Scientist: The target is a bacterial DUF5069 domain-containing protein.

Target sequence: MDLTQSFPRSPKNKLSGLVMVPRMLDKARAYNANTLGEYIFPCPLDKIILEYMETDDEKIIRLVQKLGDKEIGLWIDKQCSNRSQIEKDRINNKILERKPDTQESLDYFTKIRDQIDPTHTDIVTWVDLLDLDENRIPPKTQQ

Starting minibinder: MDKLKKELENLDNEYFEKYVKLIRAEYPLSREEVAESFYQILKANGYEELDNLSDEEAKELFEKVFKTFLLRAH

The predicted pose of the binder on its target:
């Protein structure tokens, strides 16, 4: 995975019922290949999912060296076997709904969003800003 | 070792320290982890050192790197 030339998958994509996981695996593969570019592994959002799965970045790096997503999904299913989808959805919503927490953070969020595409004043979460930045959200046709 | 990395680890600059403070208020990162993230962003953009930057150039650079960090921290 070469993240100097491509984008990781959307933070909204799920593996084994958990958001962020496909994206985190893309970054872990790029980390192993020394092609991470500006991306961060583990980033703060990755750490939330890693903590939930009771694992760490070093384990993920080793898993992606040997296994594809399907096999890693089976490992995650076992890791989380005592947890319901309702519990997984609490973590999913925590990530998907994450917004700037301070006025200063909100001001920078707004600057970044408007520099990328000022037609999308409806974007207010970090995960939607990532999708905008990574060309998954098309411009609005009318302003 | 890497000159840019050593510069960031030992940097006494008011704009850098401002952004370290802002990041640590919102994210569970040490100062060293913030410096490492800034180093990786700067390196990815072709910086090898900070020696020849004026105060205004450093201010603008650290603001730009901070904005990139916000995108990459998620």
């Amino acid at each position: 995975m070469d993240l100097t030339q491509s984008f990781p998958r959307s933070p909204k994509n799920k593996l084994s019922g958990l958001v962020m996981v496909p994206r985190m695996l893309d970054k872990a593969r790029a980390y192993n290949a020394n092609t991470l570019g500006e991306y961060i592994f583990p980033c703060p959002l990755d750490k939330i999912i890693l903590e939930y799965m009771e694992t760490d970045d070093e384990k993920i790096i080793r898993l992606v060296q040997k296994l594809g997503d399907k096999e890693i999904g089976l490992w995650i299913d076992k890791q989380c076997s005592n947890r319901s989808q309702i519990e997984k959805d609490r973590i999913n919503n925590k990530i998907l709904e994450r917004k700037p927490d301070t006025q200063e953070s909100l001001d920078y969020f707004t600057k970044i969003r408007d520099q990328i595409d000022p037609t999308h004043t409806d974007i207010v979460t970090w995960v939607d800003l990532l999708d905008l930045d990574e060309n998954r959200i098309p411009p609005k046709t009318q302003q | 070792m890497d000159k840019l990395k050593k510069e960031l680890e030992n940097l006494d600059n008011e704009y850098f320290e401002k952004y370290v403070k802002l990041i640590r208020a919102e994210y569970p990162l040490s100062r060293e982890e913030v410096a490492e993230s800034f180093y990786q962003i700067l390196k990815a953009n072709g910086y090898e050192e900070l020696d020849n930057l004026s105060d205004e150039e450093a201010k603008e650079l650290f603001e730009k790197v901070f904005k990139t960090f916000l995108l990459r921290a998620h």

All structures and outcomes here are computed predictions, with nothing measured in a lab.

The first mutant has E26L and R72Q. Binder Glu26 hydrogen-bonds to target Asp101 and Ser105, while Arg72 lies along target Glu38, Tyr39 and Ile40 and forms salt bridges with Glu38 and Asp133. Does recognition improve?

Colleague: No, predicted recognition worsens greatly, so the starting design remains the current lead. Leu26 only rests against target Ser105, Gln72 loses the salt bridges, and contacts with target Tyr108 thin out. Removing a positive charge beside acidic residues probably hurts, though either mutation could be responsible.

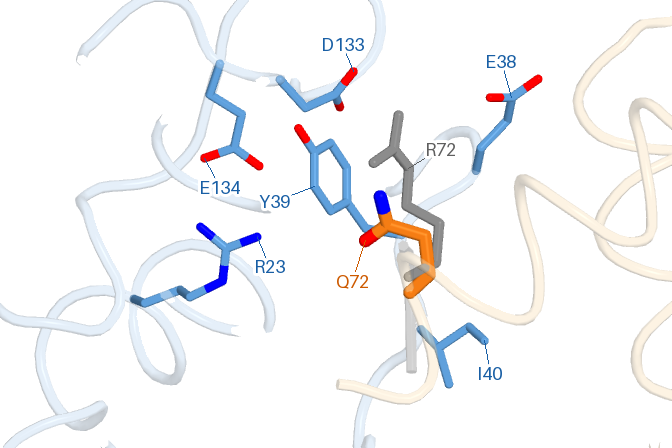
R72Q, with the old side chain gray, the new one orange, and target residues including Glu38 and Asp133 blue. These views use one predicted model apiece and draw its polar contacts as dashes; the text counts only contacts that most of the models share.

Scientist: Now R72Q comes with E63Q. Binder Glu63 touches target Tyr108 and pairs with the charge of Lys111. Does this reduce affinity?

Colleague: Yes, predicted affinity falls. Gln63 hydrogen-bonds to target Tyr108, but neither glutamine can form a salt bridge. Suspicion of R72Q grows, although it is not isolated.

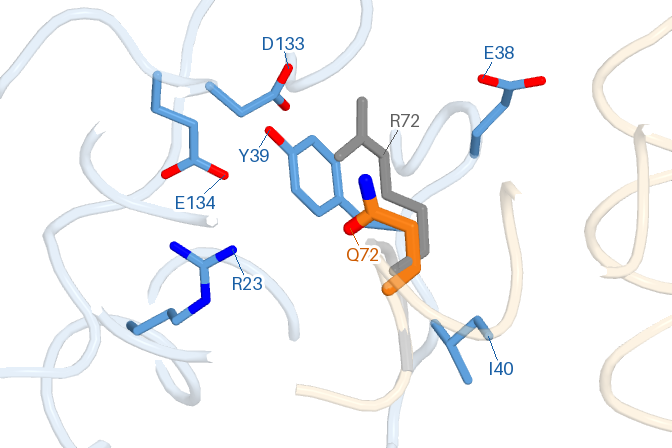
R72Q beside target Glu38, Tyr39, Ile40 and Asp133.

Scientist: Binder Tyr27 rests on target Pro44, and Lys67, in the fourth helix, on target Tyr108 and Ile112. Are Y27F and K67M favourable?

Colleague: Yes, they are predicted to be favourable, and both enter the current lead. Phe27 stays on target Pro44, while Met67 touches Tyr108, Lys111 and Ile112. Methionine plausibly suits this largely nonpolar patch and removes a positive charge near target Lys111, but the credit belongs to the pair.

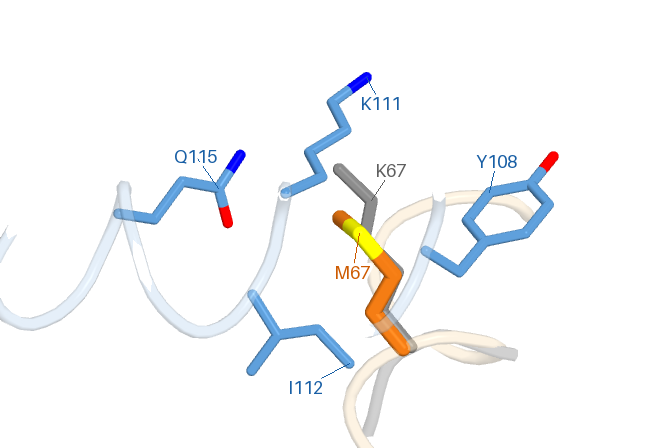
K67M beside target Tyr108, Lys111 and Ile112.

Scientist: Binder Phe27 and Ala73 both touch target Pro44. Evaluate F27L with A73L: better, worse or equivalent?

Colleague: A far worse binder is predicted. Both leucines still reach target Pro44, so the contacts alone don't explain it. Position 73 may lack room, or position 27 may need a flat ring against the proline.

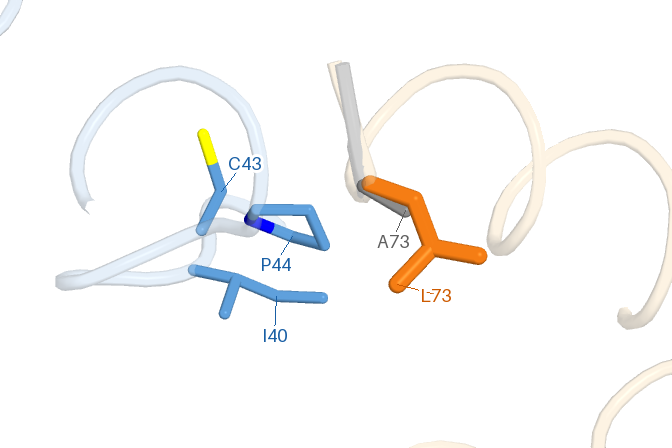
A73L beside target Ile40, Cys43 and Pro44.

Scientist: Next are A73I and H74L. Ala73 sits on target Pro44, and the binder's terminal His74 touches target Arg98 and hydrogen-bonds to Trp126. Do they improve recognition?

Colleague: No, modelled recognition drops sharply. Ile73 adds contact with target Ile40. Leu74 meets target Leu45, Trp126 and Leu130 but loses Arg98 and the hydrogen bond. Crowding by the branched isoleucine or loss of that polar anchor could outweigh the added packing.

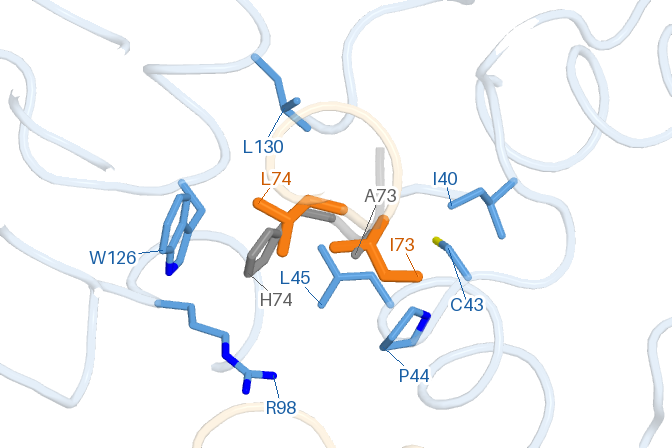
A73I and H74L among target Ile40, Pro44, Arg98 and Trp126.

Scientist: Binder Ile41, in the third helix, grazes target Glu38, while Glu63 engages target Tyr108 and Lys111. Do I41K and E63D reduce affinity?

Colleague: Yes, computed affinity falls steeply. Lys41 bonds to the backbone of target Glu38, and Asp63 keeps the salt bridge. However, binder Ala44 loses target Gly37, and Asn45 loses its hydrogen bond to Glu38. Lysine may disturb those neighbours, and aspartate generally suits helices less well than glutamate.

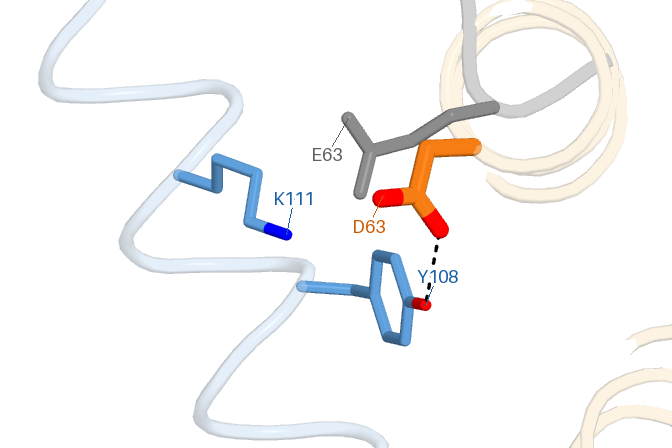
E63D beside target Tyr108 and Lys111.

Scientist: Take I41V, at that light contact with target Glu38, and H74Q, where histidine meets target Arg98 and Trp126. Is the change favourable?

Colleague: No, it is predicted to be unfavourable. Val41 settles against target Glu38, and Gln74 hydrogen-bonds to Arg98 instead of Trp126. Binder Leu70 and Leu71 also lose target Ile112. Glutamine may be an imperfect substitute for the histidine ring.

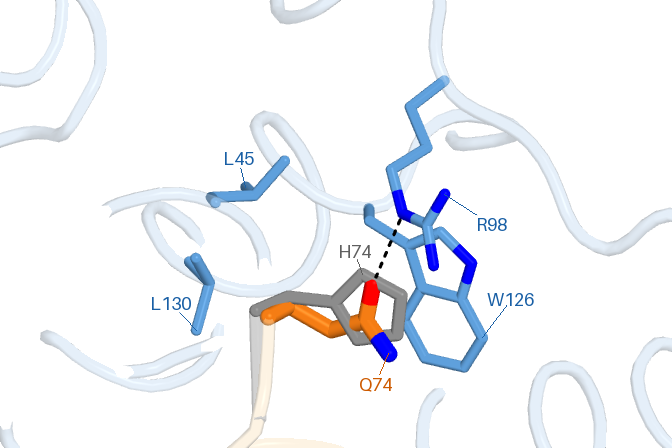
H74Q beside target Arg98 and Trp126.

Scientist: Binder Thr68 touches target Glu38, and Leu71 nestles among target Ile112, Leu129, Leu130 and Asp133. How does T68K with L71I compare?

Colleague: It is a much worse binder in the prediction. Lys68 gains a salt bridge to target Glu38, but Ile71 retains only Ile112. Isoleucine branches closer to the backbone than leucine and probably fills this site poorly, despite its identical composition.

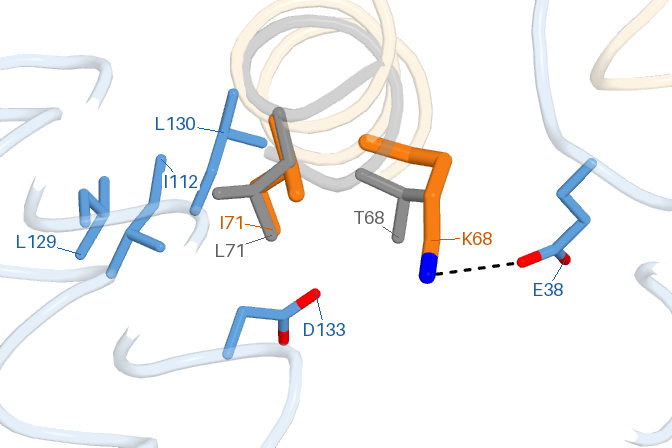
L71I and T68K with target Glu38, Ile112, Leu129, Leu130 and Asp133.

Scientist: Binder Lys18 just brushes target Tyr108, and Arg72 bridges target Glu38 and Asp133. Do K18Y and R72K improve recognition?

Colleague: No, predicted recognition is about the same, and the current lead stays. Tyr18 makes only glancing contact. Lys72 loses the salt bridge to target Glu38, keeps that to Asp133 and hydrogen-bonds to Tyr39. This suggests that a positive charge reaching Asp133 matters more than arginine itself.

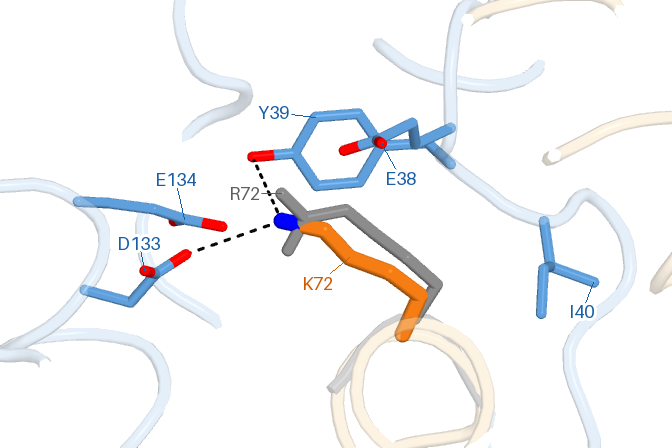
R72K beside target Glu38, Tyr39 and Asp133.

Scientist: Binder Met67 spans target Tyr108, Lys111 and Ile112, and Ala73 faces target Pro44. Do M67L and A73K reduce affinity?

Colleague: Yes, expected affinity is far lower. Leu67 keeps the same partners and Lys73 extends to target Ile40, while binder Leu71 loses Ile112. Bulk at 73 is again a suspect, although leucine at 67 might also unsettle the packing nearby.

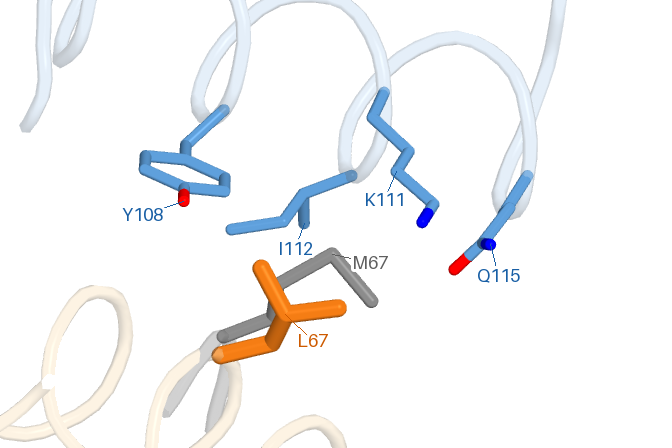
M67L beside target Tyr108, Lys111 and Ile112.

Scientist: Binder Asn45 hydrogen-bonds to target Glu38. Is N45Y favourable together with A73F, at the contact with target Pro44?

Colleague: No, the prediction is strongly unfavourable. Tyr45 loses the hydrogen bond and scarcely reaches Glu38, while Phe73 touches target Ile40 and Pro44. Every larger residue at 73 accompanies a large drop, which suggests limited space, though each comes with another mutation.

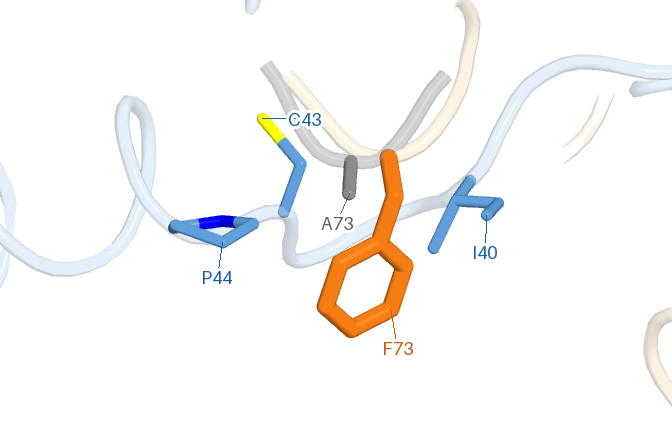
A73F beside target Ile40, Cys43 and Pro44.

Scientist: Binder Phe69 leans on target Ile40, and Leu70 on target Tyr108, Ile112 and Trp126. Is F69Y with L70H better, worse or equivalent?

Colleague: Far worse, as modelled. Tyr69 keeps target Ile40, His70 keeps only Trp126, and binder Arg72 loses its hold on Glu38. The added hydroxyl or the histidine ring may shift this helix, but their effects can't be separated.

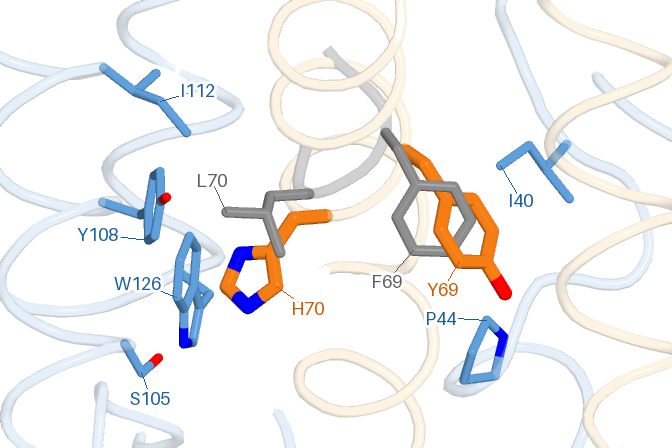
L70H and F69Y among target Ile40, Tyr108, Ile112 and Trp126.

Scientist: In the binder's third helix, Ser37 skims target Ile40 and Gln40 skims target Gly37. Do S37I and Q40N improve recognition?

Colleague: No, computed recognition is essentially unchanged, and neither is kept. Ile37 sits more fully against target Ile40, while Asn40 remains marginal. These positions seem peripheral enough to tolerate the changes without benefiting.

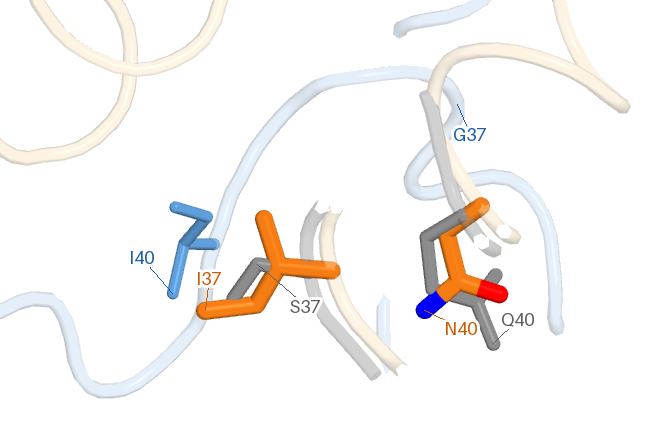
S37I and Q40N beside target Gly37 and Ile40.

Scientist: Binder Ile41 lightly touches target Glu38, and Ala44 lies against target Gly37. Do I41R and A44T reduce affinity?

Colleague: Yes, predicted affinity drops greatly. Arg41 bonds to the backbone of target Glu38, but Thr44 loses Gly37, and binder Thr68 and Leu70 lose packing too. A long cation at 41 or a branched residue at 44 may prevent a close approach to this target loop.

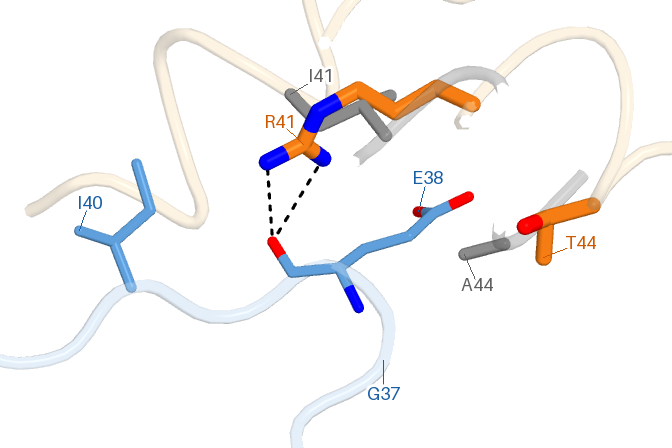
I41R and A44T beside target Gly37, Glu38 and Ile40.

Scientist: F27Y restores tyrosine where phenylalanine meets target Pro44, and A44V replaces the alanine against target Gly37. Is that favourable?

Colleague: No, it is computed to be unfavourable. Tyr27 keeps target Pro44 and Val44 touches Gly37 and Glu38, so the contacts offer no clear explanation. The hydroxyl at 27 or the extra bulk at 44 could carry a cost.

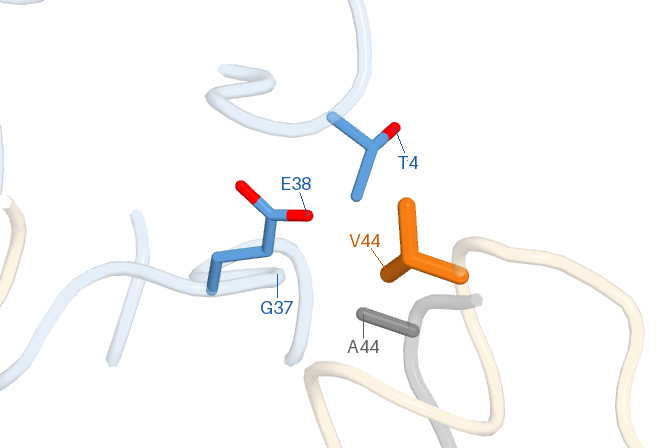
A44V beside target Thr4, Gly37 and Glu38.

Scientist: Evaluate F27K with T68Q. Binder Phe27 covers target Pro44, and Thr68 rests on target Glu38.

Colleague: The predicted binder is far worse. Lys27 finds no lasting partner on the target. Gln68 hydrogen-bonds to Glu38, but binder Arg72 loses its salt bridge there. Uncovering the proline is a likely cost, since a flexible, charged chain is a poor replacement for an aromatic face.

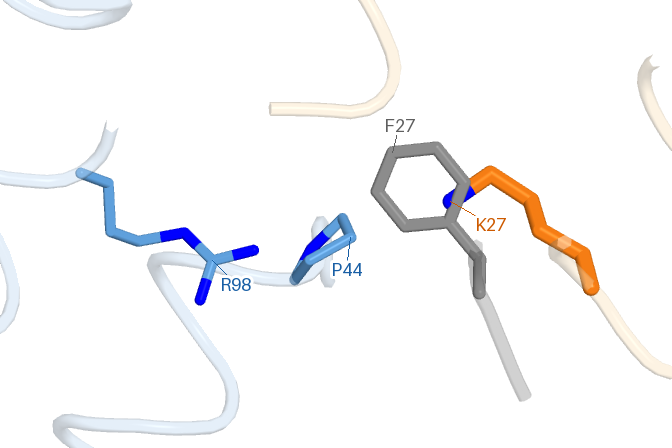
F27K with target Pro44 and Arg98.

Scientist: Binder Leu22, in the second helix, touches target Glu104, and Leu71 sits among target Ile112, Leu129, Leu130 and Asp133. Do L22R and L71F improve recognition?

Colleague: No, modelled recognition is much poorer. Arg22 gains a salt bridge to target Glu104 and a hydrogen bond to Thr102, and Phe71 keeps leucine's partners. Yet binder Glu63 and Met67 lose target Lys111, and Asn45 loses its bond to Glu38. The larger side chains may push the binder out of position.

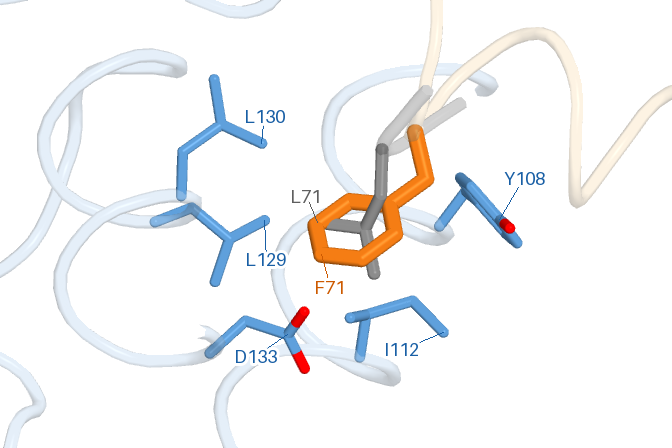
L71F among target Ile112, Leu129, Leu130 and Asp133.

Scientist: Binder Leu11 lies in a loop without persistent target contact, while Leu70 touches target Tyr108, Ile112 and Trp126. Do L11M and L70E reduce affinity?

Colleague: No, they raise predicted affinity, and both join the current lead. Met11 still makes no stable contact, and Glu70 touches only target Trp126. Elsewhere, binder Lys18 gains a hydrogen bond to target Tyr108, and His74 reaches target Leu45. The mutated residues' own contacts don't explain the gain, which may reflect a small adjustment in how the binder sits.

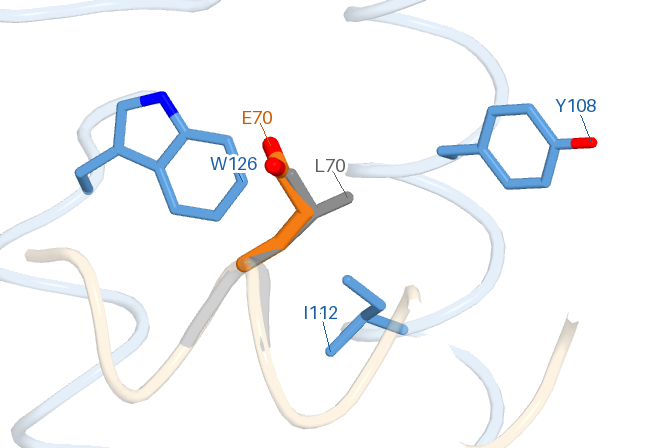
L70E beside target Tyr108, Ile112 and Trp126.

Scientist: Binder Phe66 lies against target Tyr108, and Arg72 still pairs with target Glu38 and Asp133. Are F66W and R72N favourable?

Colleague: No, they are predicted to be highly unfavourable. Trp66 spreads onto target Glu104 and Ser105, while binder Lys18 and Tyr19 lose Tyr108. Asn72 bonds to the backbone of target Glu38 but has no salt bridges. Tryptophan may displace its neighbours, and losing the charge at 72 again accompanies a decline.

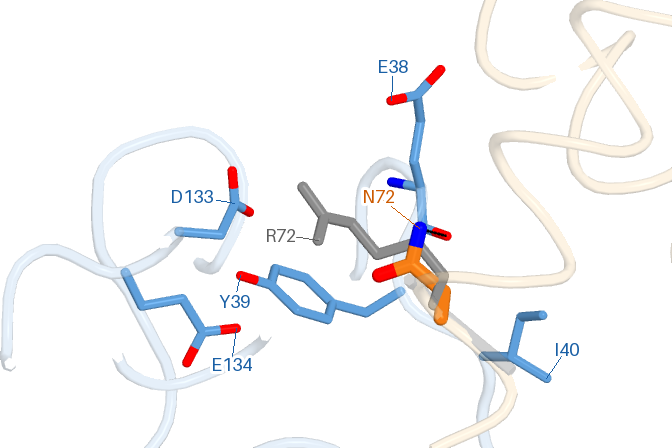
R72N beside target Glu38, Tyr39, Ile40 and Asp133.

Scientist: Which design is best overall?

Colleague: The one carrying L11M, Y27F, K67M and L70E. It is predicted to bind far better than the starting design, and its interface is modelled with confidence.

Final sequence: MDKLKKELENMDNEYFEKYVKLIRAEFPLSREEVAESFYQILKANGYEELDNLSDEEAKELFEKVFMTFELRAH

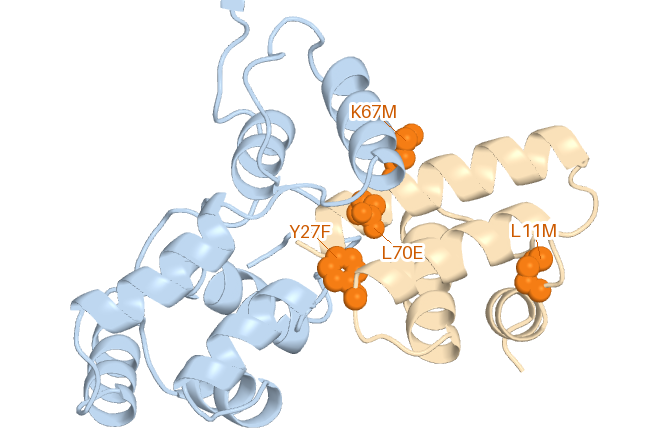
The final complex, with the target pale blue, the binder pale orange, and the side chains from L11M, Y27F, K67M and L70E as orange spheres.

Scientist: What does this target want from a binder?

Colleague: The predictions favour an interface carried mainly by the binder's fourth helix. Phe66 and Met67 give nonpolar cover around target Tyr108, Glu63 pairs with target Lys111, and Leu71 fits among target Ile112, Leu129 and Leu130. Position 72 appears to need a positive charge that reaches target Asp133, from either arginine or lysine. Position 70 need not be hydrophobic, since glutamate serves beside target Trp126.

Around that core, they favour phenylalanine at 27 against target Pro44, small alanines at 44 and 73, and the hydrogen bonds from Asn45 to target Glu38 and from His74 to target Arg98 and Trp126. Binder Lys18 and Tyr19 add hydrogen bonds to target Tyr108.

They argue against neutralising 72, enlarging 44 or 73, reshaping Leu71, replacing His74 or putting a long cation at 41. Because the mutations come in pairs, these individual preferences are inferences. A new salt bridge or hydrogen bond often accompanies worse predicted binding when established contacts disappear, so each mutation is best judged across the whole interface.